A lone phenylalanine sits among the leucines, methionines and basic side chains of a largely helical site on the kinesin light chain from Triparma laevis, the target of this 75-residue minibinder. All structures and binding outcomes here were computed by a predictive model, and none was measured.

Target sequence, possibly one domain of the protein: MRTEKERTKKFGDLVKRMERALGEENGVTLQTLKSLGIRLKDNGEYEEAINVYERCLTGRMKVFGEDHNDTLMTLNNLGVVYRRLKNDEKALEYYERALEGKERTMGTKHPNTLSTVINIANIYRADKDYGKAEELYQRVLEGREAQS

Starting binder: SELEERVRRVREEAKEIRARVAEVADVPSKPLDIIMEEFDEVMNDDVDPQFMVEMWPHLKAAIEELIAELKAKRQ

Folding the sequences together gives this model.
């Protein structure tokens, strides 16, 4: 019987074989690497998830650039994981990069853009910067009203 | 069960993929050999069913890309 951690380890072995067969920058390899990062995050293996997501980010930056949707999703996922590790400085760094790219590609009122704004606002609220947090929450409210 | 149904679908797709690999068997490919070793391990009768269904989409995509590359070499 396999535990979720054993299955995740086997998933990591698949990624290594795909890197050998297809290359580290191959789109299928990068998609599998992203899936591994999600599994590690869901298992609470946050340091390992960061390692995997940073490898994925590096490959996606080289192949697609900063503004590609897959790159932006990886940036957001890094923000989430750093937030769970209570490293709010790094979480903000990654969330802000994702936000800038989403604003350029999807617009300031797109639901995915506003979701990132909420994540940033939550960090400022937890840091007791209530003025900054309120400003960002107000932006979300206004953006959602524009969508109705 | 739902897992048993997903396993059945994976095994059906695996049969189709193996047939497509046979179509390019005349073109040597070390990368395809590497992935087909993993394919055989995942499709083993005593493998964890949950593991099989989770790995399959990634394995299928890798094999399909390699088949396409080999077919392009026939030009």
């Amino acid at each position: 019987m396999r535990t979720e951690k054993e299955r995740t380890k086997k998933f990591g072995d698949l990624v290594k074989r795909m890197e050998r067969a297809l290359g580290e920058e191959n789109g299928v390899t990068l998609q599998t690497l992203k899936s591994l990062g999600i599994r590690l995050k869901d298992n609470g293996e946050y340091e390992e998830a960061i390692n995997v997501y940073e490898r994925c980010l590096t490959g996606r930056m080289k192949v697609f650039g900063e503004d590609h949707n897959d790159t932006l999703m990886t940036l957001n996922n890094l923000g989430v994981v750093y937030r769970r590790l209570k490293n709010d400085e790094k979480a903000l760094e990654y969330y802000e990069r994702a936000l800038e790219g989403k604003e350029r590609t999807m617009g300031t009122k797109h639901p995915n853009t506003l979701s990132t704004v909420i994540n940033i606002a939550n960090i400022y609220r937890a840091d007791k910067d209530y003025g900054k947090a309120e400003e960002l929450y107000q932006r979300v409210l206004e953006g959602r009203e524009a969508q109705s | 069960s739902e897992l048993e149904e997903r396993v059945r679908r994976v095994r059906e797709e695996a049969k189709e993929i193996r047939a497509r690999v046979a179509e390019v068997a005349d073109v040597p490919s070390k990368p395809l050999d590497i992935i087909m070793e993993e394919f055989d391990e995942v499709m083993n009768d005593d493998v964890d069913p949950q593991f099989m269904v989770e790995m399959w989409p990634h394995l299928k995509a890798a094999i399909e890309e390699l088949i396409a590359e080999l077919k392009a070499k026939r030009q």

In the starting model, the binder's second helix lay along target Leu14, Arg17, Met18 and Ala21. Its third helix ran from target Arg7 past that phenylalanine, Phe11, to Val28 and Asn26, and the connecting loop reached target Arg2 and Arg7. This was the first working design.

## Variant 1

Introducing Glu38Asp/Ala62Ser lowered predicted binding. The shorter Asp38 kept the glutamate's contacts with target Leu14 and Arg17, salt bridge included, and Ser62, like the alanine, only grazed target Met18, Leu22 and Val28. Binder Glu41, however, lost its salt bridge to Arg17, which may have contributed. Neither edit was kept.

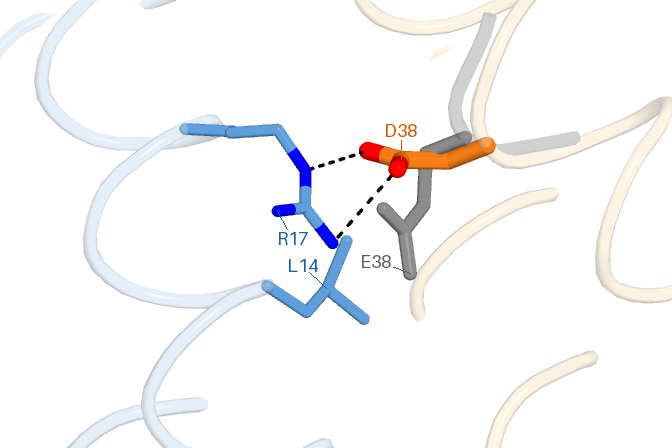
Glu38Asp beside target Leu14 and Arg17, with the old side chain gray, the new one orange and target residues blue. Only one of the repeated predictions is pictured each time, with dashes for its possible hydrogen bonds; the text goes by what most predictions agree on, which may be fewer bonds.

## Variant 2

The Met55Phe/Leu59Asn variant's predicted affinity rose above that of the working design. Phe55 rested against target Phe11 and Leu14, as the methionine had, while binder position 59 traded a faint contact with target Leu14 for one with Met18. A rigid aromatic ring plausibly filled this hydrophobic patch better, though the edits were not separated. Both entered the working design.

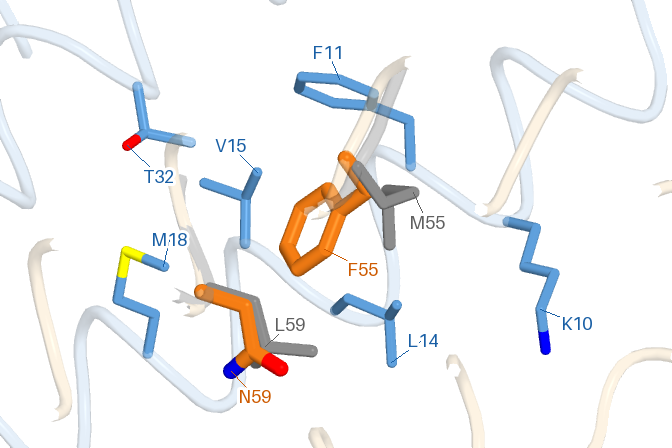
Met55Phe/Leu59Asn with target Phe11, Leu14 and Met18.

## Variant 3

When Glu38Leu/Val47Ser/Phe51Leu went into the binder, predicted affinity rose. Leu38 gave up the glutamate's contact with target Leu14 and hydrogen bond to the Met18 backbone, and lay against Arg17 and Met18. Leu51 kept the phenylalanine's target partners, Arg7, Lys10, Phe11 and Leu14, and Ser47 stayed peripheral.

Binder Ile35, Val42 and Phe55 gained contacts with target Leu22, Leu14 and Met18 respectively, while binder Pro31 eased away from Ala21. This suggested closer hydrophobic packing, without crediting any single edit. All three were carried forward.

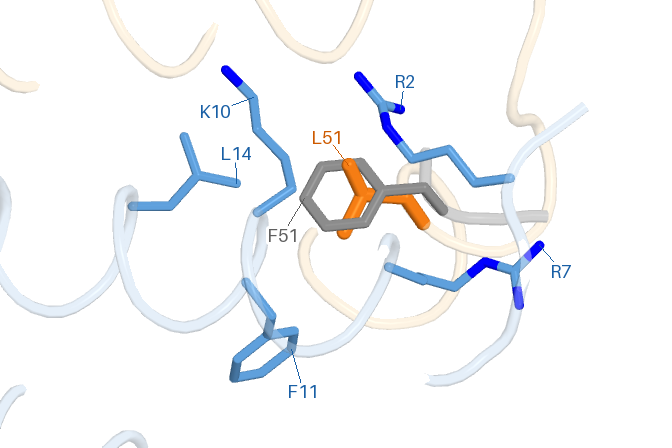
Phe51Leu among target Arg7, Lys10, Phe11 and Leu14.

## Variant 4

Benchmarked against the working design, Asp45Ser/Leu51Phe/Ala62Leu ranked far lower for predicted binding. The model could not place it reliably. Ser45 removed the charge that had paired with target Arg2, and Leu62 added bulk near target Met18, Leu22 and Val28. Earlier designs had accommodated Phe51, so that reversion seemed an incomplete explanation. The variant was dropped.

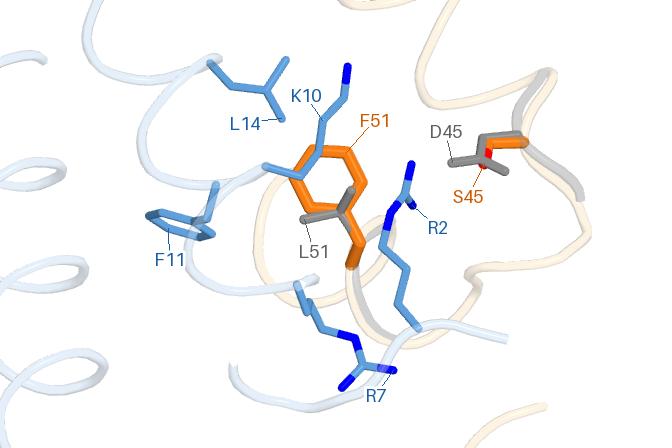
Leu51Phe/Asp45Ser laid onto the earlier pose, near target Arg2 and Phe11.

## Variant 5

The modelled interaction between the target and the Pro31Met/Leu51Met/Glu65Thr variant suffered badly. Thr65 lost the glutamate's hydrogen bond to target Asn26 and only brushed Val28. Met51 kept the leucine's partners, and Met31 remained marginal at target Ala21. These modest changes did not explain so large a drop, and none was kept.

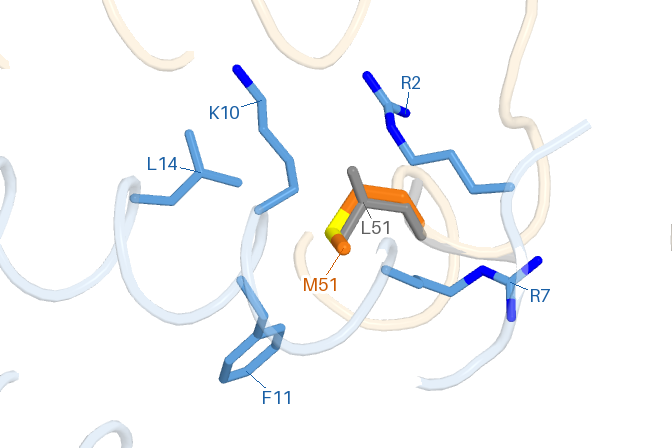
Leu51Met among target Arg7, Lys10, Phe11 and Leu14.

## Variant 6

Asp48Met/Leu51Glu/Glu54Lys, placed in the working design, shifted predicted binding very unfavorably. The binder docked differently. Met48 lost the aspartate's salt bridges to target Arg2 and Arg7, and Lys54 lost the bridge to Arg39. Glu51 left the Phe11 patch to pair with target Arg39 and Ser35. Removing acids from a basic surface while charging a hydrophobic position probably undid the original fit. The edits were discarded.

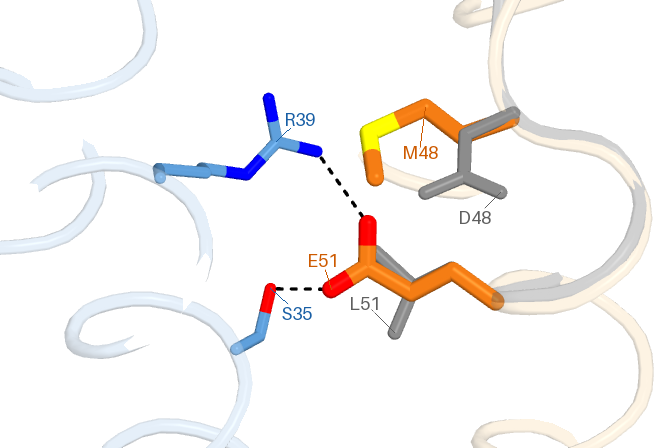
Leu51Glu/Asp48Met with target Ser35 and Arg39, the old binder laid onto the new pose.

## Variant 7

Introducing Leu51Ile/Phe55Trp/His58Asn sharply lowered predicted binding. No dependable arrangement emerged. All three original residues had touched target Phe11, and His58 had also hydrogen-bonded to target Thr32 and Ser35. Earlier branching, a larger ring and a shorter polar group may together have spoiled that fit. The working design stood.

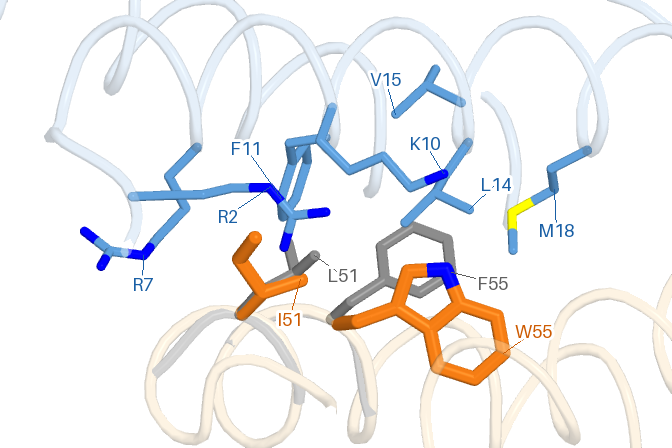
Leu51Ile/Phe55Trp laid onto the earlier pose, around target Phe11 and Leu14.

## Variant 8

The Ser47Thr/Glu54Leu/Leu66Ile variant's predicted affinity stayed about level with the working design. Leu54 replaced a salt bridge to target Arg39 with nonpolar contact against Arg39 and Phe11, and binder Gln50 gained a hydrogen bond to target Arg7, perhaps compensating. Ile66 still met target Leu22, and Thr47 remained peripheral. With no clear gain, the edits were not adopted.

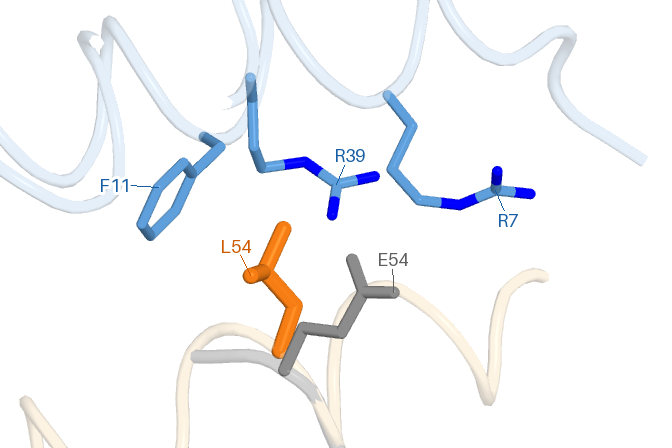
Glu54Leu beside target Arg7, Phe11 and Arg39.

## Variant 9

When Ser47Thr/Leu51Ala went into the binder, predicted affinity fell steeply. The model found no convincing placement. Since Thr47 had been tolerated in the previous variant, Ala51 was the likely cause: a methyl group could hardly fill the leucine's space between target Arg7, Lys10, Phe11 and Leu14. Both edits were set aside.

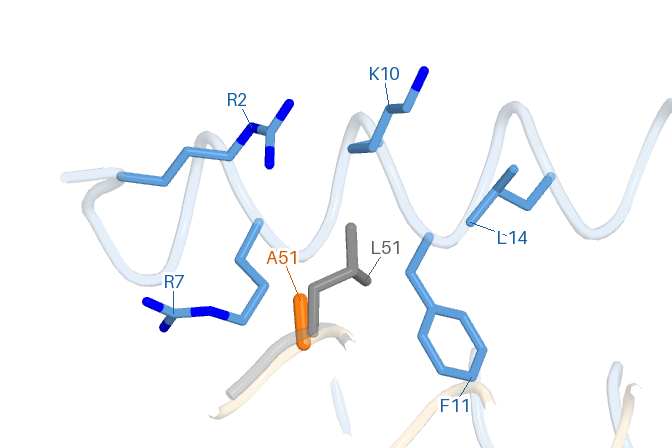
Leu51Ala laid onto the earlier pose, among target Arg7, Lys10, Phe11 and Leu14.

## Variant 10

Compared with the working design, Ser47Asp/Phe55Ala ranked far lower for predicted binding. Ala55 lost the ring's contacts with target Phe11, Leu14 and Met18 and only skimmed Gln31, while Asp47 made slight contact with target Arg7. The second helix also rearranged its contacts, losing binder Glu41's bridge to target Lys10. An emptied hydrophobic center was the likelier cause, and neither edit was kept.

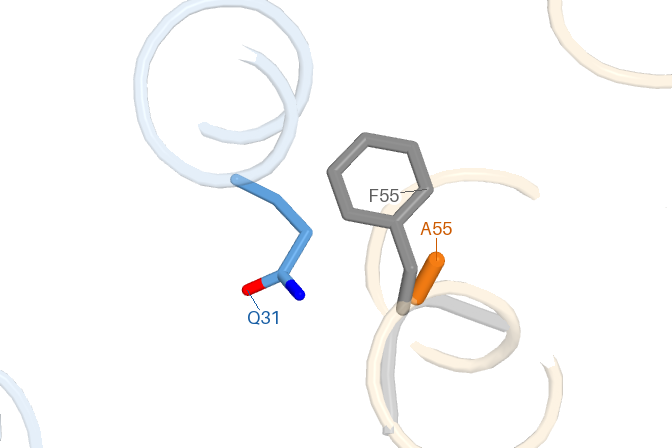
Phe55Ala near target Gln31, the old binder laid onto the new pose.

## Variant 11

The predicted interaction between the target and the Leu51Trp/Phe55Met/Leu66Phe variant suffered greatly. The binder shifted to another pose, with Trp51 against target Phe11 and hydrogen-bonded to Ser35, and Met55 over at Gln31. Phe66 still reached target Leu22. Neither 51 nor 55 now covered target Leu14, possibly because the tryptophan was too large for the leucine's place. The variant was dropped.

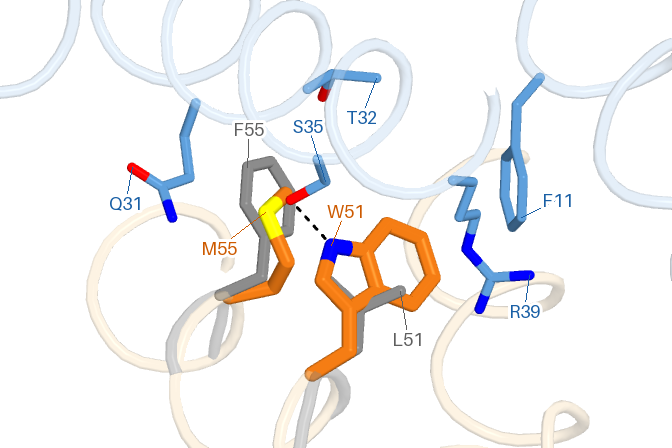
Leu51Trp/Phe55Met with target Phe11, Gln31 and Ser35, the old binder laid onto the new pose.

## Variant 12

Leu38Phe/Glu54Phe, placed in the working design, moved predicted binding far downward. Its docking was too uncertain to interpret. Leu38 had fitted against target Arg17 and Met18, and Glu54 had paired with Arg39. As leucine had been tolerated at 54, ring bulk at either position seemed a likelier problem than lost charge. Neither edit was retained.

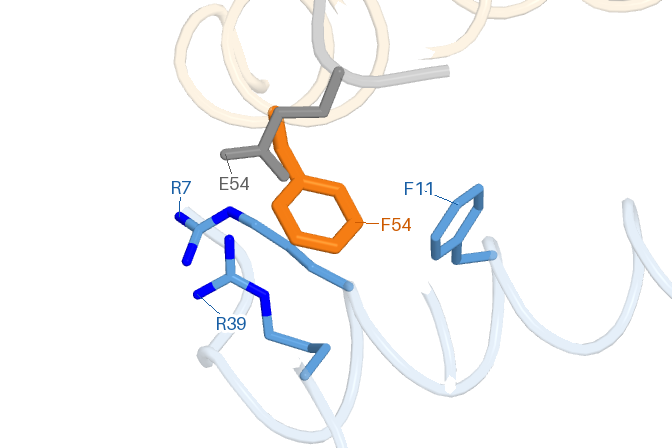
Glu54Phe with target Arg7, Phe11 and Arg39.

## Variant 13

Introducing Leu51His/Glu65Lys greatly lowered predicted binding. In an altered pose, His51 touched target Phe11 and hydrogen-bonded to Ser35, leaving Arg7, Lys10 and Leu14 behind. Lys65 lost the bond to target Asn26 and found no stable partner. As with Glu51 and Trp51, a side chain able to hydrogen-bond ended up at Ser35, apparently a poor exchange for the leucine's packing. The working design stood.

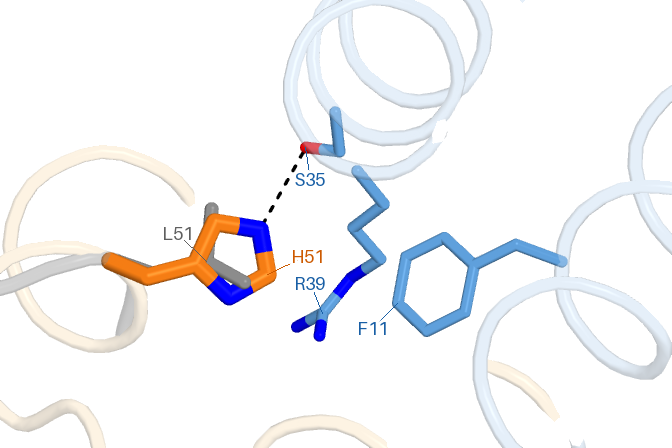
Leu51His with target Phe11, Ser35 and Arg39, the old binder laid onto the new pose.

## Variant 14

The Val42Thr/Glu54Ala/Ala61Phe variant's predicted affinity sank far below that of the working design. No reliable complex was obtained. Thr42 put a hydroxyl where valine had met target Leu14, Ala54 removed the bridge to Arg39, and Phe61 added a ring where a methyl had met Val28. Any of these could have been responsible, and all were discarded.

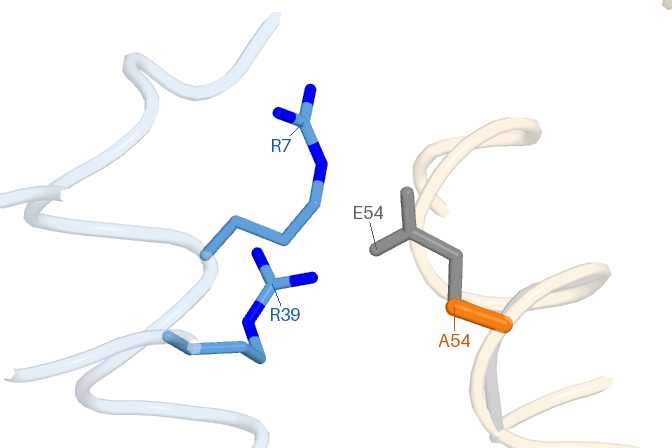
Glu54Ala laid onto the earlier pose, near target Arg7 and Arg39.

## Variant 15

When Glu41Tyr/Asp45Phe went into the binder, predicted affinity dropped a long way. The model settled on no trustworthy pose. Glu41 had formed salt bridges with target Lys10 and Arg17, and Asp45 with Arg2. Neutral rings probably could not replace that charge pairing, and the acids were retained.

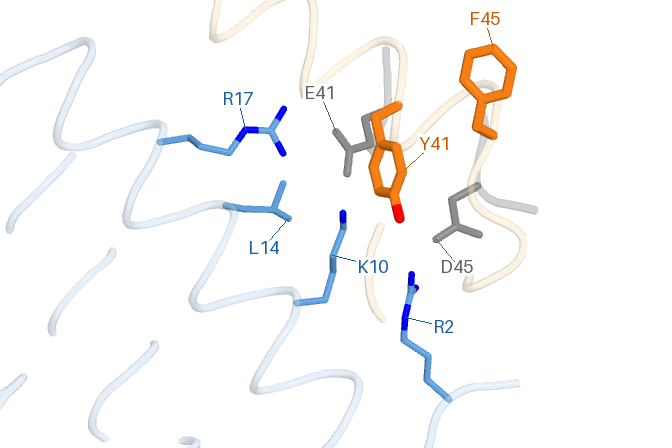
Glu41Tyr/Asp45Phe laid onto the earlier pose, near target Arg2, Lys10 and Arg17.

## Variant 16

Set against the working design, Ile34Leu/Leu38Tyr/Phe55Gln ranked far lower for predicted binding. Tyr38 and Gln55 both hydrogen-bonded to the target's Lys10 backbone, but both lost Met18, although Gln55 still touched Phe11 and Leu14. Leu34 moved from target Ala21 to Arg20, and binder Ile35 and Val42 lost target Leu22 and Leu14. The new polar bonds apparently did not repay the lost hydrophobic packing. The edits were dropped.

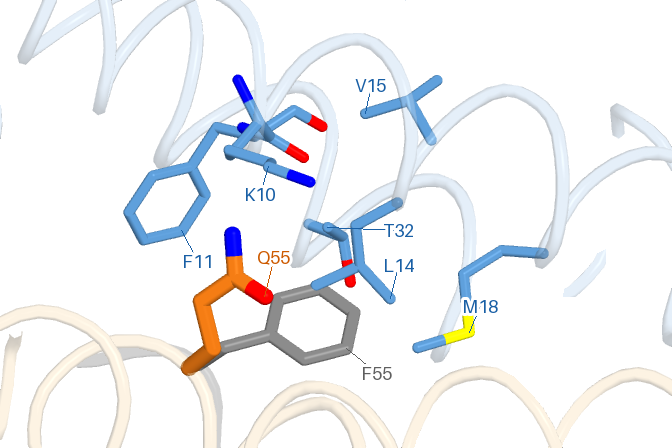
Phe55Gln with target Lys10, Phe11, Leu14 and Met18.

## Variant 17

The modelled interaction between the target and the Val42Ala/Phe55Tyr/Glu65Asp variant suffered severely. Its position on the target was unresolved. Tyr55 brought a hydroxyl to a hydrophobic patch, while Ala42 and Asp65 shortened side chains that had reached target Leu14 and Asn26. Their effects could not be separated, and none was kept.

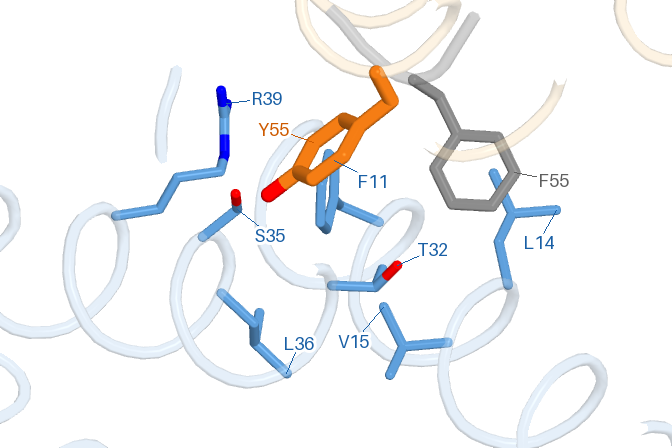
Phe55Tyr laid onto the earlier pose, near target Phe11, Leu14 and Thr32.

## Variant 18

Asp48Glu/Leu51Trp/Ala62Ile, placed in the working design, shifted predicted binding strongly for the worse. The model gave no credible docking. Glu48 kept the charge that had paired with target Arg2 and Arg7 but lengthened its reach. Trp51 and Ile62 may have crowded target Phe11 and the Met18 region respectively. The edits were not adopted.

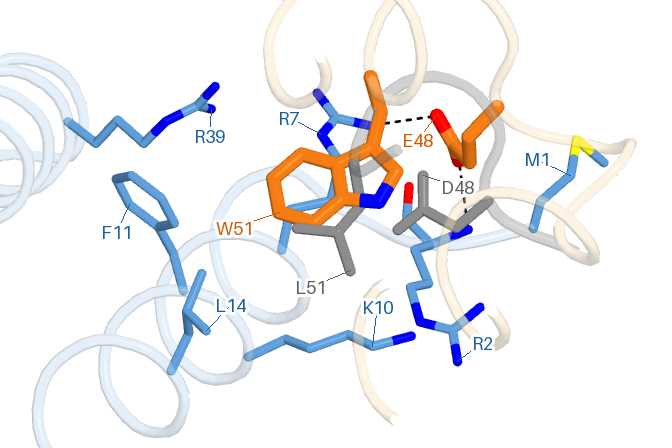
Leu51Trp/Asp48Glu with target Arg2, Arg7 and Phe11.

## What the predictions favored

The best design was variant 3, carrying Glu38Leu/Val47Ser/Phe51Leu/Met55Phe/Leu59Asn. Its predicted binding was far better than the start's, and its interface was modelled with confidence.

Final binder: SELEERVRRVREEAKEIRARVAEVADVPSKPLDIIMELFDEVMNDDSDPQLMVEFWPHNKAAIEELIAELKAKRQ

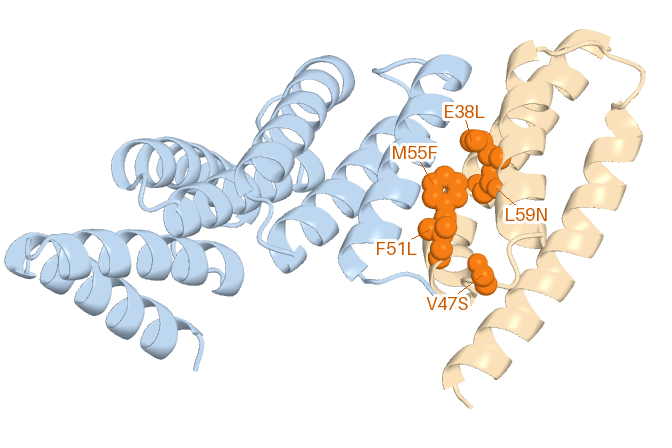
The final complex, with the target pale blue, the binder pale orange and side chains that differ from the start as orange spheres.

The predictions favored a hydrophobic center, with binder Leu51 and Phe55 covering target Phe11 and Leu14. Aliphatic side chains at binder 34, 35, 38, 42 and 66 extended that cover from Leu14 to Leu22. Around it, they favored acids at binder 41, 45 and 48, facing target Lys10, Arg17, Arg2 and Arg7. They also favored keeping binder His58 bonded to target Thr32 and Ser35, and Glu65 to Asn26. Binder position 54 accepted glutamate or leucine beside target Arg39.

Most edits came in groups, so the cautions are inferences. The predictions disfavored shrinking, enlarging or adding polarity to binder 51 and 55, placing aromatic rings at 38, adding bulk at 61 or 62, and stripping the acids that faced the target's basic rim.